# Designing an antibody Fv against SdhE

This site on SdhE, an FAD assembly factor from Betaproteobacteria, poses a mixed chemical problem. Its helical leucines and isoleucine lie among acidic side chains, next to an arginine-bearing loop. A binder has to cover the nonpolar surface without stranding the neighboring charges away from water.

Target sequence: MTELNRLRWRARRGMLELDILLLDFLEQQYPVLPSSQQIAFGALLELGDSELWDMIQTGQSAAQPEQAKIIEWLRTGKQKNESTD

Starting Fv: VH: QVQLLESGGKLVKPGGSLRLSCAASGFTIIDNYMIWIRQAPGKGLEWISYIAAYPDTTIYADSLMGRFTISRDNAKNSLYLQMNSLRTEDTAVYYCARDIYSIGDGRFNVNDEGHWGQGTLVTVSS VL: DIVMTQSPLSLPVTPGEPASISCRSSQSVVEIKGMILLEWYLQKPGQSPQLLIYLASNRASGVPDRFSGSGSGTDFTLKISRVEAEDAGVYYCMQWDGSGGTFGGGTKVEIK

This is the structural model for those sequences.
Amino acid sequence: MTELNRLRWRARRGMLELDILLLDFLEQQYPVLPSSQQIAFGALLELGDSELWDMIQTGQSAAQPEQAKIIEWLRTGKQKNESTD
Amino acid sequence: QVQLLESGGKLVKPGGSLRLSCAASGFTIIDNYMIWIRQAPGKGLEWISYIAAYPDTTIYADSLMGRFTISRDNAKNSLYLQMNSLRTEDTAVYYCARDIYSIGDGRFNVNDEGHWGQGTLVTVSS
Amino acid sequence: DIVMTQSPLSLPVTPGEPASISCRSSQSVVEIKGMILLEWYLQKPGQSPQLLIYLASNRASGVPDRFSGSGSGTDFTLKISRVEAEDAGVYYCMQWDGSGGTFGGGTKVEIK
Repeated sequence: MTELNRLRWRARRGMLELDILLLDFLEQQYPVLPSSQQIAFGALLELGDSELWDMIQTGQSAAQPEQAKIIEWLRTGKQKNESTD
Repeated sequence: QVQLLESGGKLVKPGGSLRLSCAASGFTIIDNYMIWIRQAPGKGLEWISYIAAYPDTTIYADSLMGRFTISRDNAKNSLYLQMNSLRTEDTAVYYCARDIYSIGDGRFNVNDEGHWGQGTLVTVSS
Repeated sequence: DIVMTQSPLSLPVTPGEPASISCRSSQSVVEIKGMILLEWYLQKPGQSPQLLIYLASNRASGVPDRFSGSGSGTDFTLKISRVEAEDAGVYYCMQWDGSGGTFGGGTKVEIK
């Protein structure tokens, strides 16, 4: 409850591209993630805008495996356990 | 109803400074992406500056970076453009606009309305 | 910086006939989750600009269905199926990316 509201604040970057991706992810995907991936998303929000955007654009530089899963979803829009087309 | 009213446009000499204001009503500016656009006489539209809903991330047209500063006062529900080192090519009608993007209730939204003010004329001439 | 090139620059049209306006971007316009960050505006004589099309193809509130937008990547088109007298004015495309917005140079539609 209160933690989700804190995440909403942290996901607001002021960069339009990131605001679209991060807030949509928080609304649509975050609630159904395993706890480890929820924690990974929170950790990604600690990154600066340029670094986070570059990771999403290239798919590189996510050292943590659970973060890499989040980045791939942000890049492609595919859910962890389903391939939807 | 949504309204945006620009003010502060006047005749200034080259090298001078001027602050434009935009009073908003019918919505809260903190939830919206706000923009300044200008139009020189007989010319097209030129995007100048953008301030995000929150945090107050600001972006400027490359050619104008460093001379202009966008800001807002949430308590007065007003947007500002501080213009320094003015040049004759800055002569234009300056528009305040609410972008179609907003962050309401912690969610990103795309509205099907855009709102522009009526503009305020800035003339830079010796 | 990205350059948005519109053609034609001037478009005289007989009422009731179609009109087509092109907007070409020097780089692919940003697309995020199917949202293409491209807009079309109309500035009627003596008025502030008004939104016609957002996200490349969605009509803004109150915009008649004779207006349609299409395109992706670098090439975008605004079409008016049957031009009416009130459609006169200057049409602008506009893109947004992380470094700011860019308007096209405009297309003046004149009713003959």

All structures and binding effects described here are predicted by computer, and none is measured in a lab. Numbering runs sequentially along each chain instead of following an antibody scheme. Each design is compared with its parent, the best design up to that point.

## The acidic edge of the helix and CDR-L1

The first design combines heavy-chain R107P in CDR-H3 with light-chain K33I in CDR-L1. The starting Fv has no reliable docked position, so the old residues have no contacts to compare. Predicted affinity increases, and both mutations are kept. Heavy-chain P107 rests on target E27, while light-chain I33 lies against target I20 and D24. Isoleucine plausibly suits the nonpolar I20 better than lysine does, though either mutation could be responsible.

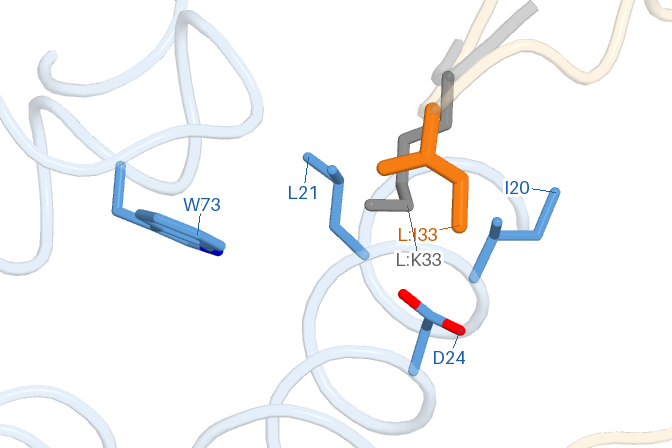
Light-chain K33I near target I20, L21 and D24, with the old side chain gray, the new one orange and target residues blue. Throughout, dashed lines are the polar contacts of just the one model drawn; some don't hold up in repeat predictions, and the text doesn't count them.

Next come heavy-chain V110F, at a CDR-H3 position with no lasting contact, and light-chain I32L, where isoleucine touches target E17, I20, L21 and W53. Computed binding is essentially unchanged, so the parent stays. The phenylalanine finds no partner, and the leucine covers the same patch, which appears to accept either isomer. Nearby, light-chain I33 trades target I20 for L21 and G77, and heavy-chain I103 leaves target D19.

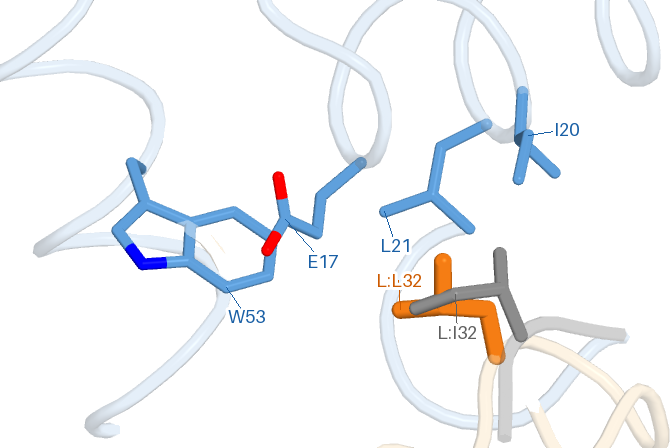
Light-chain I32L among target E17, I20, L21 and W53.

## CDR-H2 and the target loop

Heavy-chain T57 in CDR-H2 hydrogen-bonds to the backbone of target R13 and touches G14, while heavy-chain D105 in CDR-H3 only grazes target R8. With T57D and D105Q, predicted binding is far weaker, and the pair is dropped. No dependable pose remains. One likely cause is that aspartate, unlike threonine, cannot donate a side-chain hydrogen bond and is costly to bury, but D105Q may contribute.

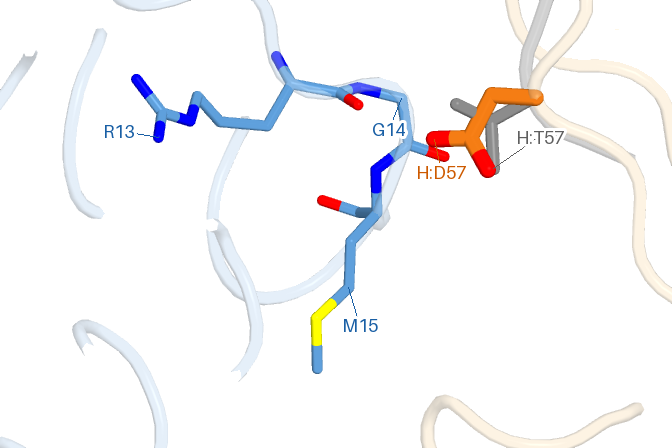
Heavy-chain T57D, overlaid on the parent's pose, beside target R13, G14 and M15.

Also in CDR-H2, heavy-chain Y54Q and P55V are tried together. The tyrosine contacts target W9 and makes a backbone hydrogen bond to R12, and the proline lies against target R12 and R13. This design ranks better and becomes the parent. Both new side chains settle against target R12. The contacts alone do not explain the gain, although removing proline may let the loop sit more comfortably.

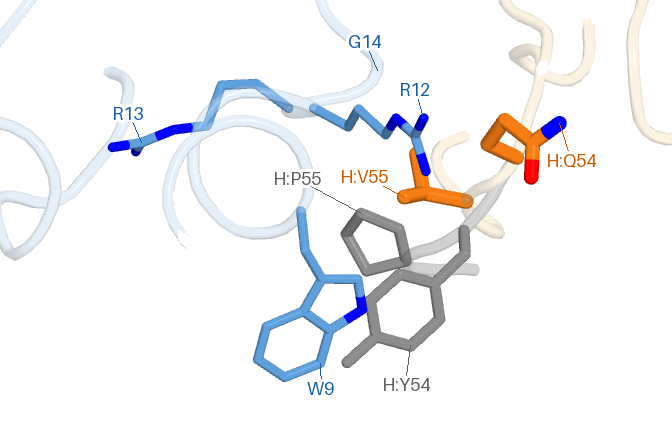
Heavy-chain Y54Q and P55V with target W9, R12, R13 and G14.

## CDR-H3 and the helix face

One design joins heavy-chain Y101W and G106A to light-chain G34S. The tyrosine sits on target L16, the heavy-chain glycine brushes target R8 and R12, and the CDR-L1 glycine has no regular partner. Computed binding goes down sharply, and none of these is kept. The Fv no longer docks convincingly. Tryptophan may be too large beside target L16, or losing a glycine may distort a loop.

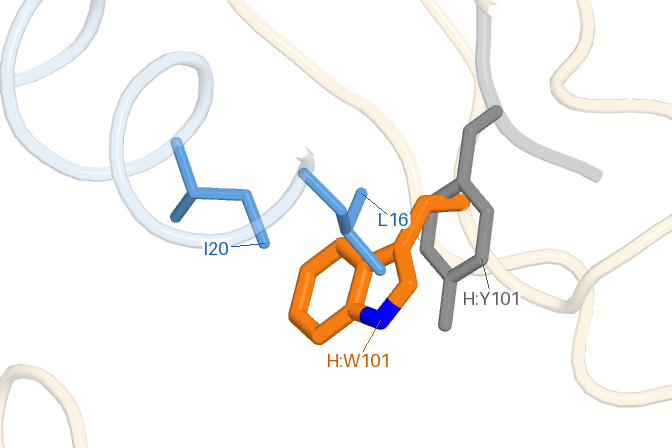
Heavy-chain Y101W beside target L16 and I20.

Heavy-chain F108 spans target L16, D19, I20 and L23, whereas light-chain L55 in CDR-L2 makes no consistent contact. Mutating them together, as F108Y and L55P, is predicted to destabilize the complex, so the parent stands. The tyrosine touches only target I20 and D24. Heavy-chain Y101 picks up target I20, but light-chain I33 and M35 lose it, and heavy-chain V55 loses target R12. The added hydroxyl may push the ring out of its largely nonpolar seat, though the proline could also disturb the light chain.

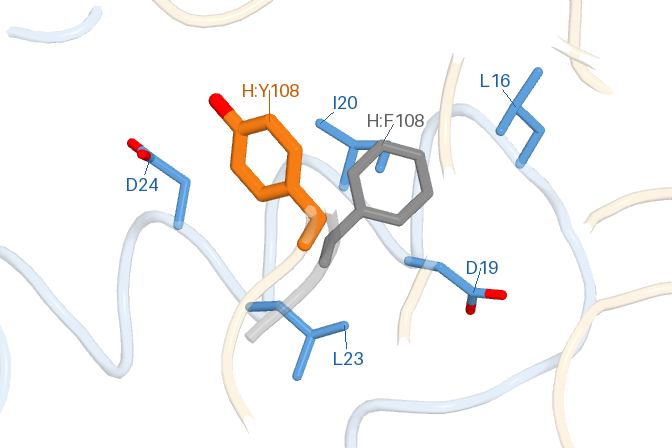
Heavy-chain F108Y with target L16, D19, I20, L23 and D24.

Heavy-chain P107R restores the starting arginine, alongside light-chain D97S in CDR-L3. The old residues only skim target E27 and E17, respectively. Predicted binding is stronger, and both mutations carry forward. The arginine lies against target E27, the serine lightly touches target L16 and E17, and heavy-chain Q54 gains a hydrogen bond to target R12. Adding a positive charge and removing a negative one probably suits this acidic helix. The result also hints that light-chain K33I drove the first design's gain.

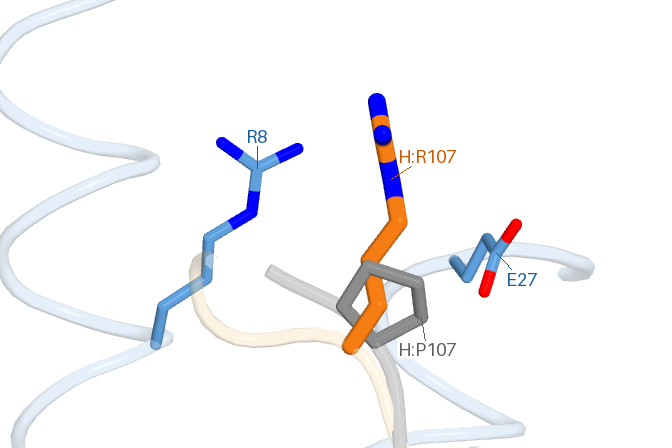
Heavy-chain P107R with target R8 and E27.

## Where the target loop meets the helix

In CDR-H2, heavy-chain Y50 hydrogen-bonds to the backbone of target G14, and heavy-chain V55 contacts target R12. The design carrying Y50D and V55L ranks worse and is set aside. The aspartate has no stable contact, the leucine shifts to target R13, and heavy-chain T57 loses its bond to that residue's backbone. A looser hold on the target's main chain is the likely cost.

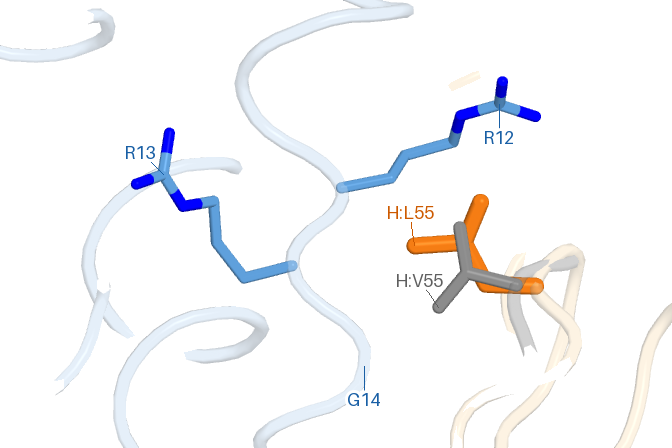
Heavy-chain V55L near target R12, R13 and G14.

Heavy-chain Y33E in CDR-H1 is paired with light-chain V30H in CDR-L1. The tyrosine leans on target L16 and hydrogen-bonds to D19, while the valine just reaches target E17. Predicted affinity decreases steeply, leaving the parent in place. There is no trustworthy pose to inspect, but glutamate would remove the ring and put a negative charge near target D19, which could explain much of the loss.

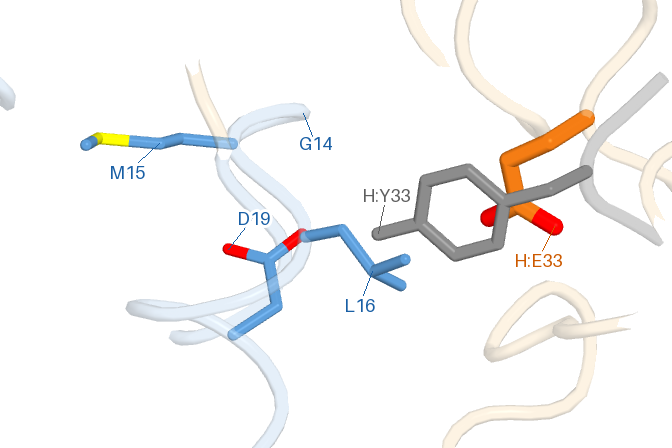
Heavy-chain Y33E with target G14, M15, L16 and D19.

## CDR-H3 and the light chain around the helix

Heavy-chain D105G and F108E come with light-chain S99F. The aspartate grazes target R8, the phenylalanine covers target L16, D19, I20 and L23, and the CDR-L3 serine has no persistent contact. This combination ranks far worse and is discarded. It has no well-defined pose. The main suspect is F108E, which would put a carboxylate on nonpolar surface beside target D19, although its effect is not isolated.

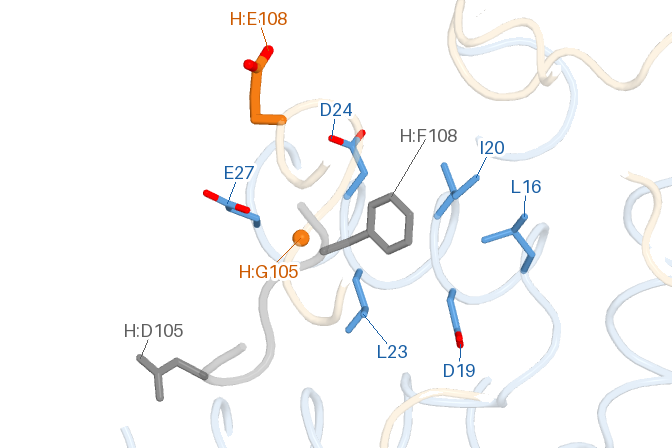
Heavy-chain F108E and D105G, overlaid on the parent's pose, with target L16, D19, I20 and L23.

Light-chain V30L and W96Q replace a valine at the fringe of target E17 and a CDR-L3 tryptophan resting on target L16. Computed binding goes up, making this the new parent. Leucine now makes fuller contact with target E17, and glutamine still touches target L16. The leucine's longer reach may help, as may reduced crowding once the tryptophan is gone.

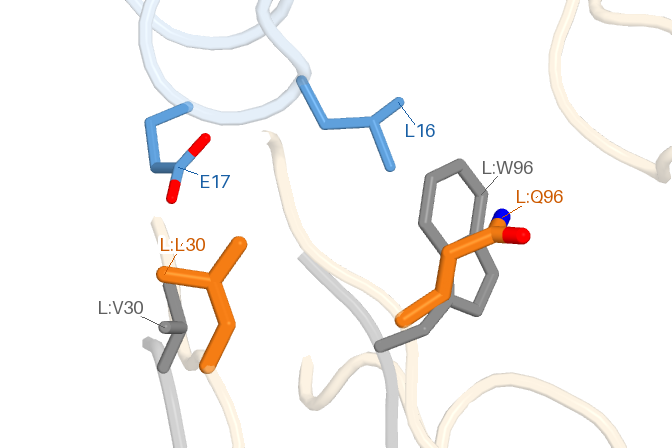
Light-chain V30L and W96Q beside target L16 and E17.

## CDR-H3 near target R8

Heavy-chain I100G and G106Y both fall in CDR-H3, where the isoleucine has no sustained contact and the glycine brushes target R8 and L23. The design ranks about level with the parent and is not adopted. The tyrosine lies against target R8, and heavy-chain Y33 adds contact with target G14. Either these contacts are worth little or losing the isoleucine offsets them.

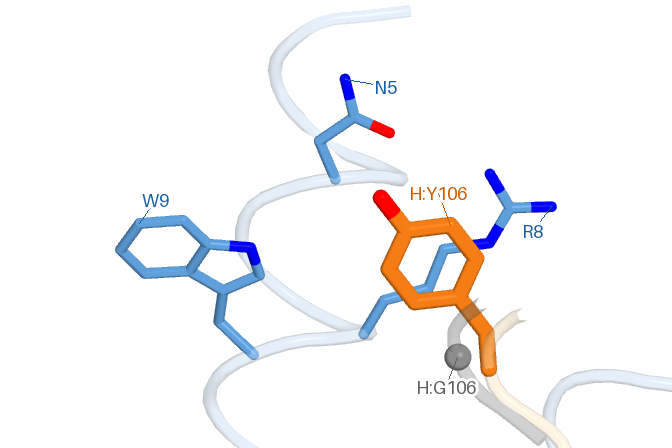
Heavy-chain G106Y near target N5, R8 and W9.

Heavy-chain G106Y is then paired with light-chain E31Q, replacing the same glycine and a CDR-L1 glutamate that has no regular target partner. Predicted affinity holds about steady, and the parent is retained. Here the tyrosine reaches target R8, W9 and R12, while the glutamine stays unengaged. Wider contact at this edge evidently need not improve predicted binding.

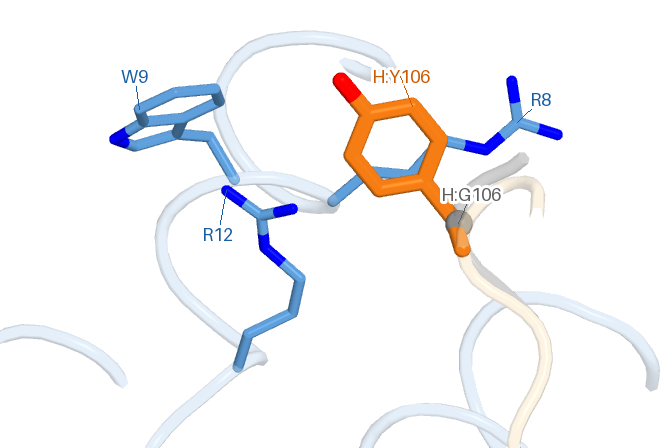
Heavy-chain G106Y with target R8, W9 and R12.

Another design combines heavy-chain G106Y and G114A with light-chain I32L. In the parent, heavy-chain G106 skims target R8 and L23, heavy-chain G114 has no lasting contact, and light-chain I32 touches target E17, I20, L21 and W53. The set is predicted to stabilize the complex, and all three are kept. The tyrosine meets target R8, and the leucine keeps the isoleucine's partners. Heavy-chain Y50 gains a hydrogen bond to the backbone of target L16, while heavy-chain I103 loses target D19. Since G106Y and I32L each appeared in neutral designs, the alanine may help by shaping CDR-H3, or the benefit may need the combination.

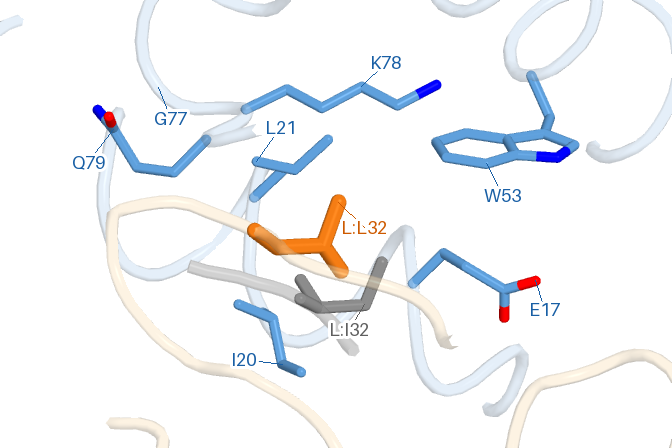
Light-chain I32L with target E17, I20, L21, W53 and G77.

## Both flanks of the helix

Heavy-chain I103 in CDR-H3 rests on target L23, and light-chain G98 in CDR-L3 hydrogen-bonds through its backbone to target E17. With I103L and G98F, predicted binding is much weaker, so the parent is kept. The leucine adds target R12 and the phenylalanine adds target M15, with their old contacts preserved, but heavy-chain Y33 loses a hydrogen bond to the backbone of target G14. That hardly accounts for so large a drop, and strain from replacing the glycine may contribute.

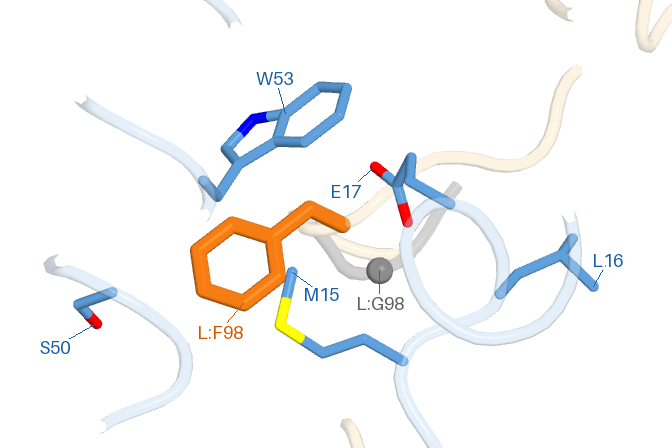
Light-chain G98F near target M15, L16, E17 and W53.

## The whole interface

The best design overall carries heavy-chain Y54Q, P55V, G106Y and G114A, with light-chain V30L, I32L, K33I, W96Q and D97S. It ranks far better than the starting Fv and has a confidently predicted interface.

Final Fv: VH: QVQLLESGGKLVKPGGSLRLSCAASGFTIIDNYMIWIRQAPGKGLEWISYIAAQVDTTIYADSLMGRFTISRDNAKNSLYLQMNSLRTEDTAVYYCARDIYSIGDYRFNVNDEAHWGQGTLVTVSS VL: DIVMTQSPLSLPVTPGEPASISCRSSQSVLELIGMILLEWYLQKPGQSPQLLIYLASNRASGVPDRFSGSGSGTDFTLKISRVEAEDAGVYYCMQQSGSGGTFGGGTKVEIK

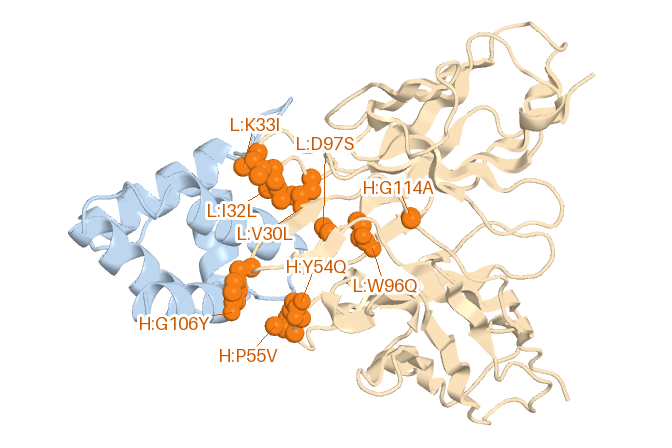
The final complex, with SdhE pale blue, the Fv pale orange and side chains that differ from the start as orange spheres.

The predictions favor nonpolar cover over target L16, I20, L21, L23 and W53. It comes from aromatic rings at heavy-chain Y101 and F108, aliphatic heavy-chain I103, and light-chain L30, L32, I33, M35 and L37.

Along the target loop, they favor neutral hydroxyl-bearing side chains. Heavy-chain Y33, Y50 and T57 hydrogen-bond to the target backbone, and Y33 also bonds to target D19. At the edges, heavy-chain Q54 and V55 meet target R12, positively charged heavy-chain R107 meets target E27, and the backbone of light-chain G98 bonds to target E17.

The changes to avoid are inferred from mutations tested in groups. The predictions disfavor acids at heavy-chain 33, 50, 57 and 108, an added hydroxyl at heavy-chain 108, and extra bulk at heavy-chain 101 or light-chain 98.